Side-chain variants of an antibody Fv directed at a Bacillaceae diaminopimelate epimerase

The site on this Bacillaceae diaminopimelate epimerase posed a problem of mixed chemistry. Basic, acidic and hydrophobic side chains lay close together across strands, a helix and a loop, so a binder had to cover nonpolar surface while accommodating charges of both signs. All structures and binding effects described here were computed, not measured.

Target sequence, possibly one domain of the enzyme: MSEDYAFRFHIKDSYPIDKPETKEAVVFTKIKTKAGDILFEGDVRVHVTSIGIFPVVKDIASAVSNKSLRQLLTAEVKRYVRPHRNFL

Starting Fv: VH: EVKLVESGGGLVQPGGSLTLSCATSGFDFDEFEMYWVRQTPEKRLEWVAYIYTDDDDKYYSDAVKGRFTISRDNAKNTLFLQMSRLKSEDTAVYYCARDQPFFLLYWGQGTSVTVSS VL: DVVMTQTPLSLPVSLGDQASISCRSSQSLKSRSGKNYLHWYLQKPGQSPKLLIYKATNRASGVPDRFSGSGSGTDFTLKISRVEAEDLGVYFCSQNLSEYLITFGGGTKLEIK

Folding the sequences together gives this model.
């Protein structure tokens, strides 16, 4: 499942938004197959709060249609953002 | 504690080859992109190579493209720089650094490479 | 490539002096959100560079409040209100607006008169 895809992430920008203690990170995201085909290339917004990291559901849904891949993308972008959260 | 320790530097003749290693500990190495950055004798800092979290996608500065290869062994928490066809302008202290979006937070101590006749 | 120009190249000071270091970029470092992606490092003698200021104005953990960063767009300044011996070394600015393409200023050596 994760072995079938490669994820490339880069936080392009981050800023507070109009929600208490919430930062929005703009994560440039590329999803590739093992064969090298690009399935998605674009931005995914991620909300970082004191209680967790929440990728924007609309952006996940716009990136890929496959339900299993949406779940994997959600998990992978959270894993990417988590160690960087204190510098957003 | 995050640690990055470079090794493998030394004195090499022009046209020679050398492989640098960066041993890492204190973090989940497979979750981070990595750089090699060098500091010239004039103290200028220049990026050399960049690698994503796996050993697939790699980027190089124009100065080293085609001569240097960045690689990683995630099972051994180790980053590598294979250098070939070395030139005198490759003389520098080579650092590995962990990518933090926007900047480089963790750097190793560096390993010295001197390319001289 | 984004060219980073630092001035002065050498800044001799007495301890307790105020110091000011300039960094100018060939392109705006301001993002769409208005944040400036300019960072400062200090390399003390015999050490590797260490992050000092990120996103133009934010002090890294453990950095004293006598360090401050300011500026916007293409012009940035690092100020040290009262120089101490531990502040001596070479200061670098940097940017990486394009993913992996990081570039550094030429450095400013802060040294005792």
């Amino acid at each position: 499942m994760s072995e079938d895809y490669a994820f490339r992430f880069h936080i392009k920008d981050s800023y507070p938004i109009d929600k208490p203690e919430t930062k929005e990170a703009v994560v440039f995201t590329k999803i590739k197959t093992k064969a090298g085909d690009i399935l998605f290339e674009g931005d995914v917004r991620v909300h970082v709060t004191s209680i967790g990291i929440f990728p924007v559901v609309k952006d996940i849904a716009s990136a890929v249609s496959n339900k299993s891949l949406r779940q994997l993308l959600t998990a992978e972008v959270k894993r990417y953002v988590r160690p960087h959260r204190n510098f957003l | 504690e995050v640690k990055l320790v470079e090794s493998g530097g030394g004195l090499v003749q022009p046209g020679g080859s050398l492989t640098l290693s960066c041993a890492t500990s204190g973090f989940d190495f497979d979750e981070f992109e990595m750089y090699w950055v060098r500091q010239t004798p004039e103290k200028r800092l220049e990026w050399v190579a960049y690698i994503y979290t796996d050993d697939d996608d790699k980027y190089y500065s124009d100065a080293v493209k085609g001569r240097f290869t960045i690689s990683r062994d995630n099972a051994k928490n180790t980053l590598f720089l294979q250098m070939s066809r070395l030139k005198s302008e490759d003389t520098a202290v080579y650092y590995c650094a962990r990518d933090q979006p926007f900047f480089l937070l963790y750097w190793g101590q560096g390993t010295s490479v001197t390319v001289s006749s | 490539d984004v060219v980073m120009t630092q001035t002065p190249l050498s800044l001799p000071v007495s301890l307790g002096d105020q110091a000011s270091i300039s960094c100018r970029s060939s392109q705006s470092l301001k993002s769409r959100s208005g944040k400036n992606y300019l960072h400062w490092y200090l390399q003390k003698p015999g050490q590797s560079p260490k992050l000092l200021i990120y996103k133009a104005t934010n002090r890294a953990s453990g950095v004293p409040d006598r360090f401050s960063g300011s500026g916007s767009g293409t012009d940035f300044t690092l100020k040290i209100s009262r120089v101490e011996a531990e502040d001596l070394g070479v200061y670098f600015c940097s940017q990486n607006l394009s993913e992996y393409l990081i570039t550094f200023g030429g450095g400013t050596k802060l040294e005792i008169k």

Numbering is sequential along each chain. Binder residues carry the prefix VH or VL, and unprefixed residues belong to the target. Each variant was built on and compared with the parent sequence, meaning the best design at that point.

For the variant carrying VH p.Asp30Ile/p.Glu31Asp, predicted association was on par with the parent sequence, which was retained. VH position 30 made no steady contact either way. The shorter VH Asp31 still lay against Arg79 but lost the salt bridge, suggesting that this ion pair contributed little.

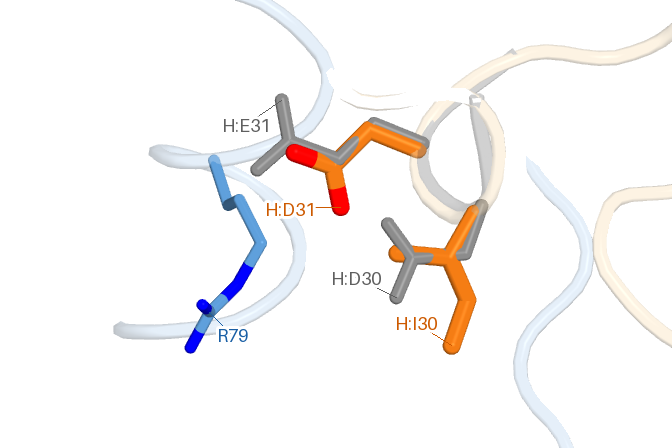
VH p.Asp30Ile/p.Glu31Asp beside target Arg79, with old side chains in gray, new ones in orange and target residues in blue. Throughout, dashed lines are the polar contacts of just the one model drawn; the discussion ignores those that don't recur across predictions.

Modeling suggested that, upon VH p.Glu31Gln/VL p.Glu99Thr, the binder retained its affinity, and the parent sequence stood. Neutral VH Gln31 kept the packing on Arg79 without the salt bridge, while VL Thr99 rested on His10 as the glutamate had.

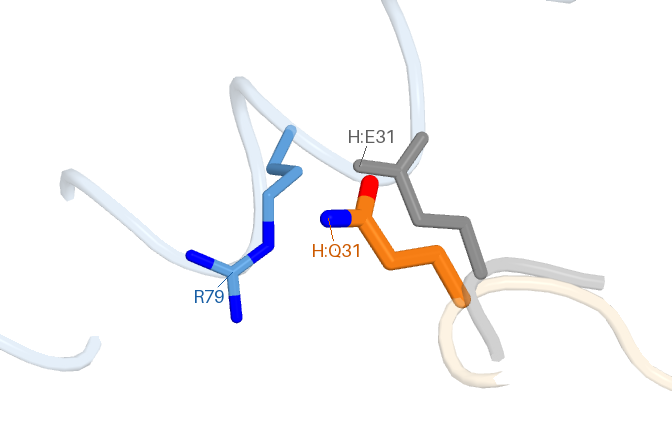
VH p.Glu31Gln beside target Arg79.

VH p.Leu105Gln/VL p.Ser31Asp was classified as strongly affinity-reducing in the prediction and was discarded. VH Gln105 still contacted Phe87, but VL Asp31 replaced a hydrogen bond to Asp13 with a nearby like charge, a plausible source of repulsion. Salt bridges from VH Asp54 to Arg8 and VH Asp57 to Lys32 also disappeared, although polar contacts formed elsewhere.

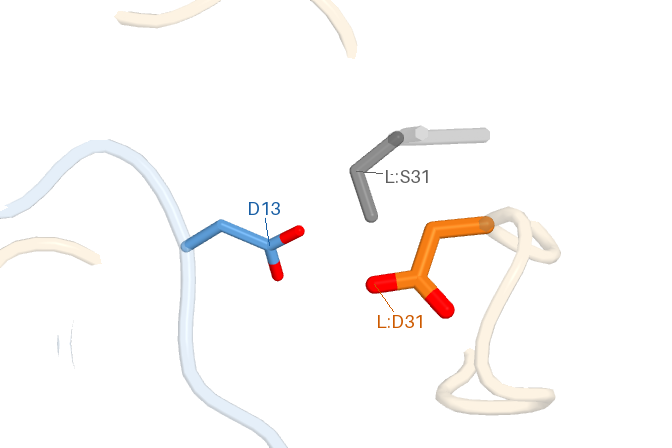
VL p.Ser31Asp beside target Asp13.

Comparing VH p.Glu31Asp/VL p.Tyr37Leu with the parent sequence gave a tie in predicted binding, so neither mutation was kept. VL Tyr37 had hydrogen-bonded to Asp13 and the Ser14 backbone, whereas leucine only grazed Lys12. New hydrogen bonds to the same partners from VL Arg32 and VL Lys35 may have compensated.

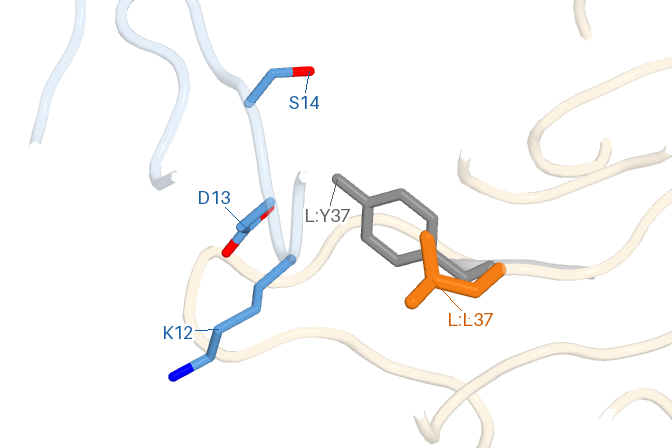
VL p.Tyr37Leu with target Lys12, Asp13 and Ser14.

VH p.Phe32Ile/VL p.Lys55Asp, placed in the parent sequence, seemed unfavorable to modeled binding and was dropped. The VH Phe32 ring had spanned Pro83 and His84 on the helix, but isoleucine reached only Pro83. VL Asp55 lost the lysine's hydrogen bond to Ser14. Either loss could have mattered.

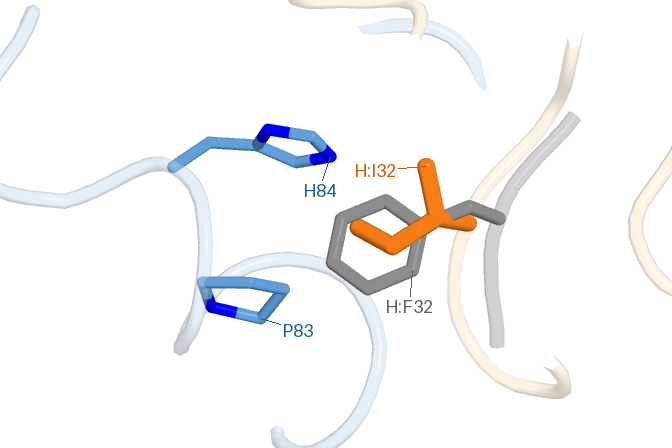
VH p.Phe32Ile with target Pro83 and His84.

VH p.Phe102Leu/p.Leu105Gln left the Fv a weaker predicted binder and was not adopted. In CDR-H3, VH Leu102 scarcely reached Ile11, which phenylalanine had covered. VH Gln105 stayed against Phe87 but offered it a polar amide. Both mutations probably reduced hydrophobic burial.

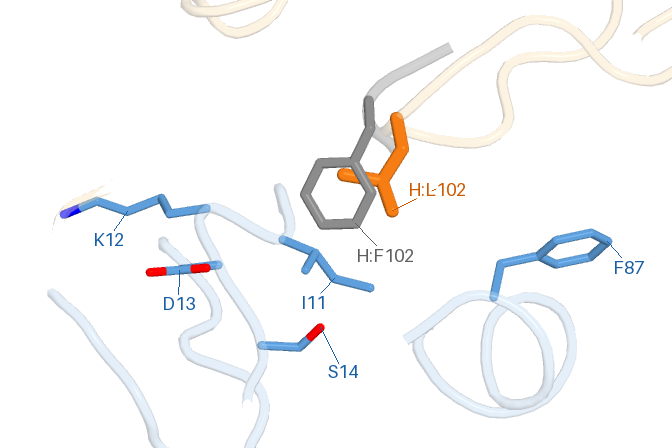
VH p.Phe102Leu with target Ile11 to Ser14 and Phe87.

With VH p.Asp57Glu/VL p.Tyr37Leu, computed association was disfavored relative to the parent sequence, which remained in place. VH Glu57 bridged to Lys30 as well as Arg8 and Lys32, but no longer packed against Arg8, and VL Leu37 had no steady partner. Since that leucine had been tolerated earlier, the longer acid was the likelier cause, despite its added salt bridge.

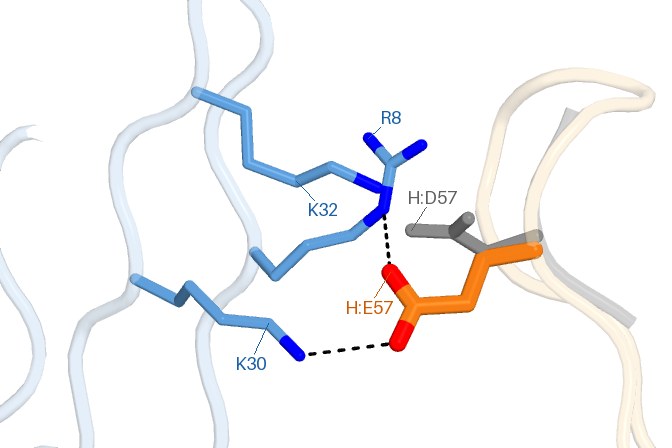
VH p.Asp57Glu with target Arg8, Lys30 and Lys32.

Upon VH p.Glu33Met/p.Asp54Trp, the modeled binder lost affinity, and the pair was set aside. VH Met33 gave up faint contacts with Phe9 and Tyr80. VH Trp54 exchanged a salt bridge to Arg8 for glancing contact with Phe7 and Arg79, and VH Asp57 lost its bridge to Lys32. Bulk apparently substituted poorly for charge.

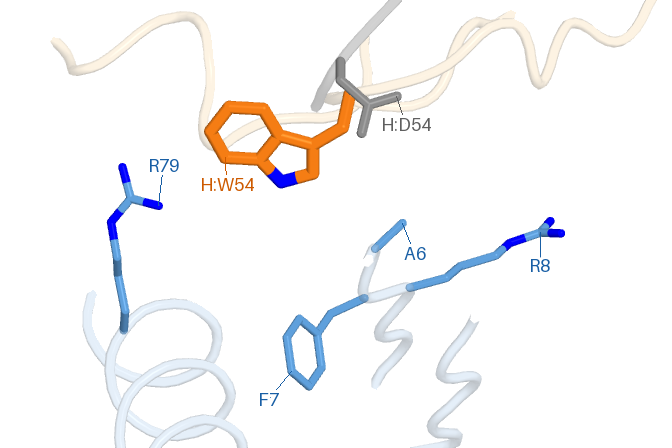
VH p.Asp54Trp with target Ala6, Phe7, Arg8 and Arg79.

The prediction classed VH p.Phe102Ile/VL p.Lys55Tyr as affinity-reducing, and it was not carried forward. Branched VH Ile102 lost contact with Ile11, again suggesting that the phenyl ring's reach was useful. VL Tyr55 hydrogen-bonded to the Phe87 backbone instead of Ser14, and neighboring CDR-L1 contacts rearranged.

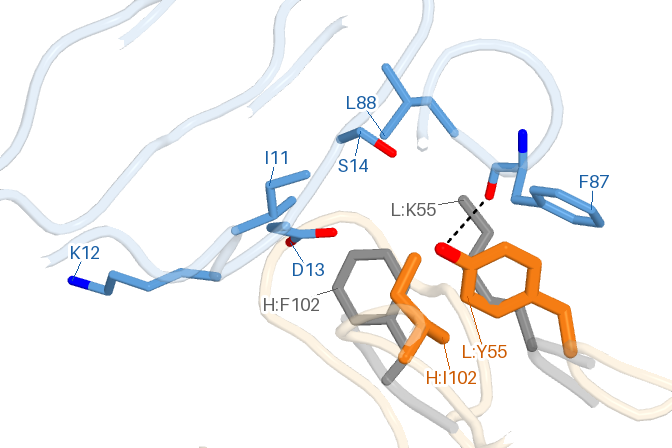
VH p.Phe102Ile/VL p.Lys55Tyr with target Ile11 to Ser14, Phe87 and Leu88.

Between VH p.Asp57Gln/VL p.Ser33Asp and the parent sequence, the predicted advantage lay heavily with the parent, which was kept. The variant could not be placed reliably, so its contacts were unknown. By inference, it removed the charge paired with Arg8 and Lys32 and put an acid where serine had hydrogen-bonded to Asp13.

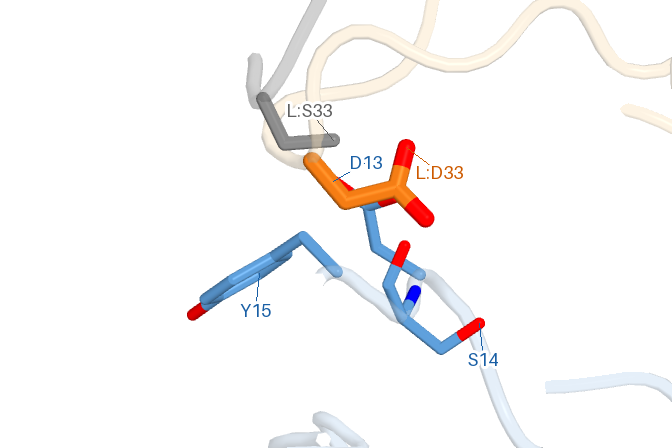
VL p.Ser33Asp, superimposed on the parent's pose, with target Asp13, Ser14 and Tyr15.

VH p.Glu33Asp/VL p.Glu99Tyr appeared favorable to predicted binding, and this variant became the parent sequence. VH Asp33 still brushed Phe9 but no longer Tyr80. VL Tyr99 in CDR-L3 lay against His10, perhaps offering more surface than glutamate had. The similar contacts did not reveal which mutation helped.

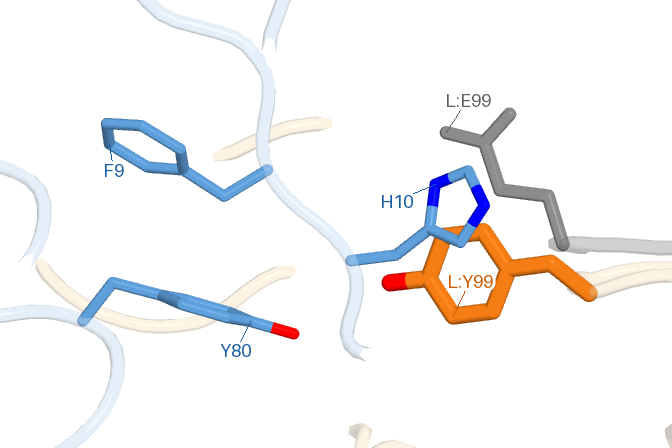
VL p.Glu99Tyr with target Phe9, His10 and Tyr80.

VL p.Arg32Leu/p.Tyr99Phe left an equally good predicted binder and did not replace the parent sequence. VL position 32 remained marginal to Asp13, and VL Phe99 preserved the His10 packing, implying that the tyrosine hydroxyl was dispensable.

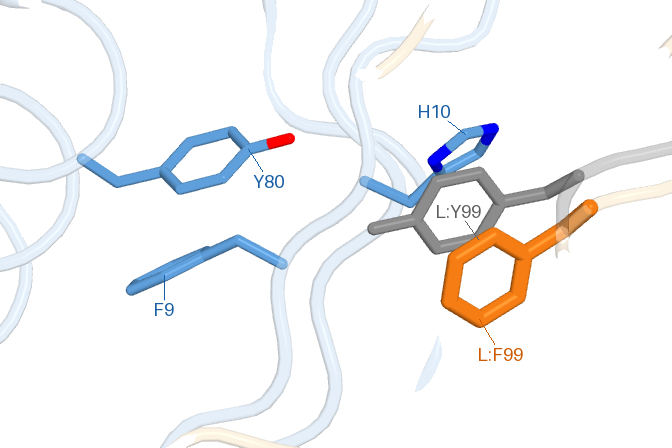
VL p.Tyr99Phe with target Phe9, His10 and Tyr80.

For the binder carrying VH p.Asp33Thr/VL p.Ser33Lys, association was predicted to be disfavored, and the parent sequence stayed. VH Thr33 made no steady contact. VL Lys33 still met Tyr15 but lost serine's side-chain and backbone hydrogen bonds to Asp13, despite its complementary charge. New contacts from VL Tyr100 to Phe9 and His10 evidently did not compensate.

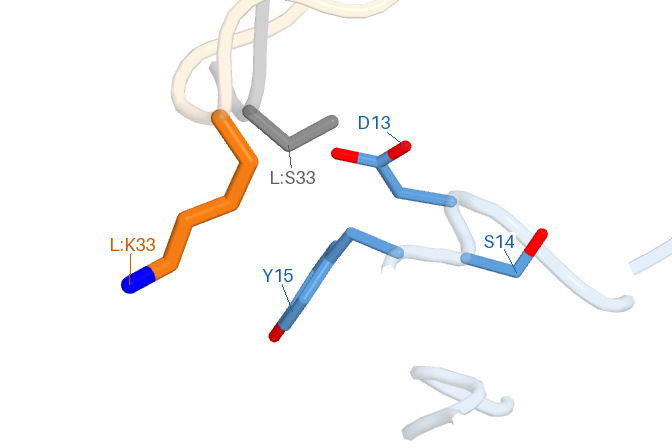
VL p.Ser33Lys with target Asp13, Ser14 and Tyr15.

Modeling indicated that, upon VH p.Pro101Ala/VL p.Tyr99Leu, the binder gained affinity, and both mutations entered the parent sequence. VH Ala101 kept proline's contacts with Ile11 and His84, while VL Leu99 reached Phe28 as well as His10. VH Tyr50 and VH Tyr52 closed around His10, the latter with a hydrogen bond, although VH Gln100 lost its packing against His84. Better enclosure of His10 may have explained the gain, which could not be assigned to either mutation alone.

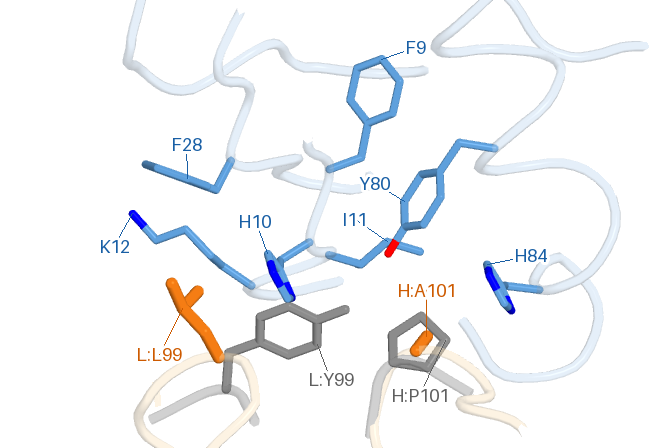
VH p.Pro101Ala/VL p.Tyr99Leu with target residues including His10, Ile11, Phe28 and His84.

VH p.Phe32Tyr/VL p.Ser31Thr was computed to be affinity-reducing and was rejected. Both residues kept their partners, with VH Tyr32 on Pro83 and His84 and VL Thr31 hydrogen-bonded to Asp13, so their own contacts did not explain the result. The added bulk may have disturbed neighbors, since VL Tyr37 lost its hydrogen bond to Asp13 and VH Glu31 its packing on Arg79.

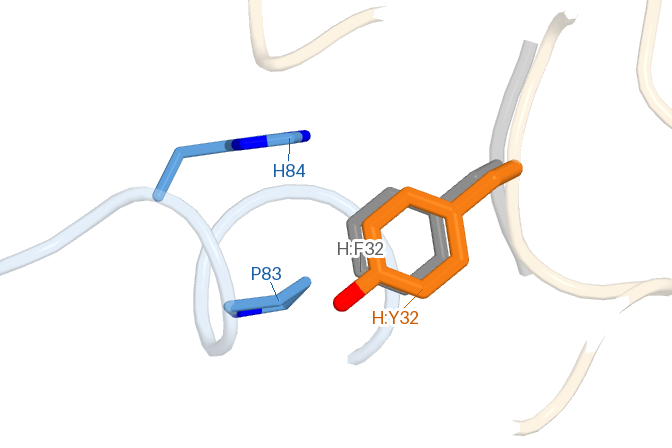
VH p.Phe32Tyr with target Pro83 and His84.

Setting VH p.Tyr50Asp/VL p.Arg32Asn against the parent sequence gave the predicted advantage to the parent, which was retained. VL Asn32 only skimmed Asp13, like the arginine before it. VH Asp50 lost contact with His10, and VH Tyr52 disengaged too, suggesting that the tyrosines held this histidine together.

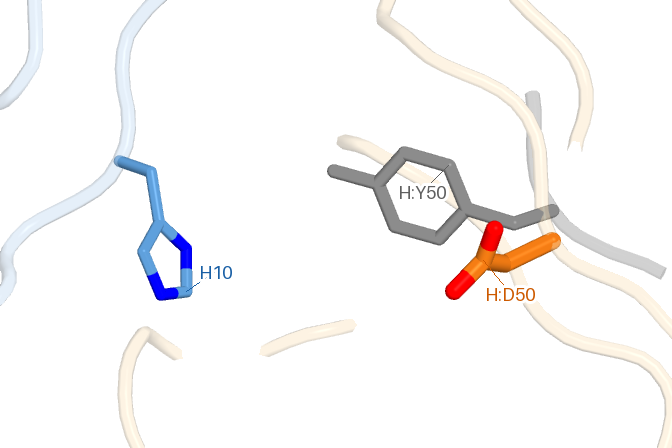
VH p.Tyr50Asp beside target His10.

VH p.Glu31Asp/VL p.Tyr37Leu, now placed in the updated parent sequence, seemed inconsequential for predicted binding and was not kept. VH Asp31 retained the Arg79 salt bridge this time. VL Leu37 again gave up the bonds to Asp13 and Ser14, possibly offset by new hydrogen bonds from VH Tyr50 to His10 and the VH Ala101 backbone to His84.

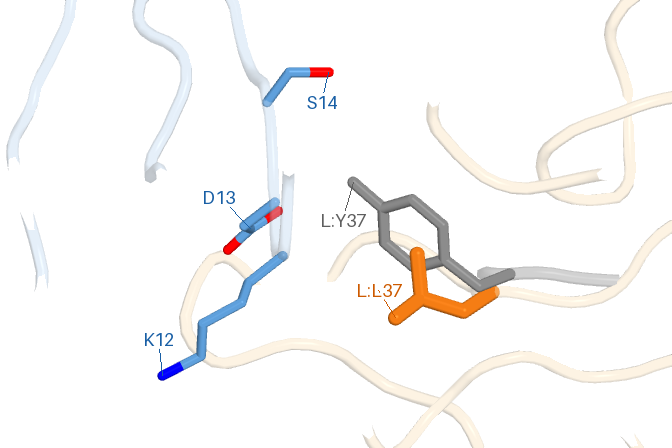
VL p.Tyr37Leu with target Lys12, Asp13 and Ser14.

The best design overall carried VH p.Glu33Asp/VH p.Pro101Ala/VL p.Glu99Leu. It had a confidently modeled interface and was predicted to bind far better than the starting Fv.

Final sequence: VH: EVKLVESGGGLVQPGGSLTLSCATSGFDFDEFDMYWVRQTPEKRLEWVAYIYTDDDDKYYSDAVKGRFTISRDNAKNTLFLQMSRLKSEDTAVYYCARDQAFFLLYWGQGTSVTVSS VL: DVVMTQTPLSLPVSLGDQASISCRSSQSLKSRSGKNYLHWYLQKPGQSPKLLIYKATNRASGVPDRFSGSGSGTDFTLKISRVEAEDLGVYFCSQNLSLYLITFGGGTKLEIK

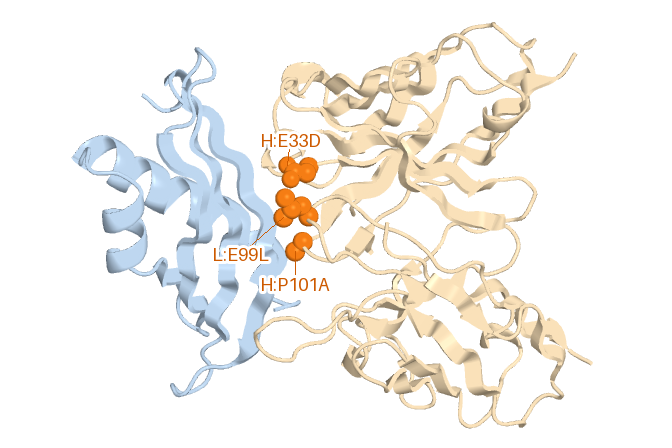
The final complex, with the target in pale blue, the binder in pale orange and side chains that differ from the start as orange spheres.

Taken together, the predictions favored distinct chemistry for each part of the site, although paired mutations left individual contributions uncertain. The basic patch of Arg8 and Lys32 was best met by aspartates at VH 54 and VH 57. His10 was best enclosed by tyrosines at VH 50 and VH 52 and leucine at VL 99, in a design that also had VH Asp33 and VH Ala101. Phenylalanine at VH 32 suited Pro83 and His84, phenylalanine at VH 102 suited Ile11, and leucine at VH 105 suited Phe87. Asp13 favored small, neutral hydrogen-bond donors, the serines at VL 31 and VL 33, with VL Lys55 bonding to neighboring Ser14.

VH 31, VL 32 and, in most settings, VL 37 tolerated change. The predictions disfavored variants that brought acids or larger side chains to the serines beside Asp13, altered the aspartates facing Arg8, or removed the aromatic rings at VH 32, VH 50 or VH 102.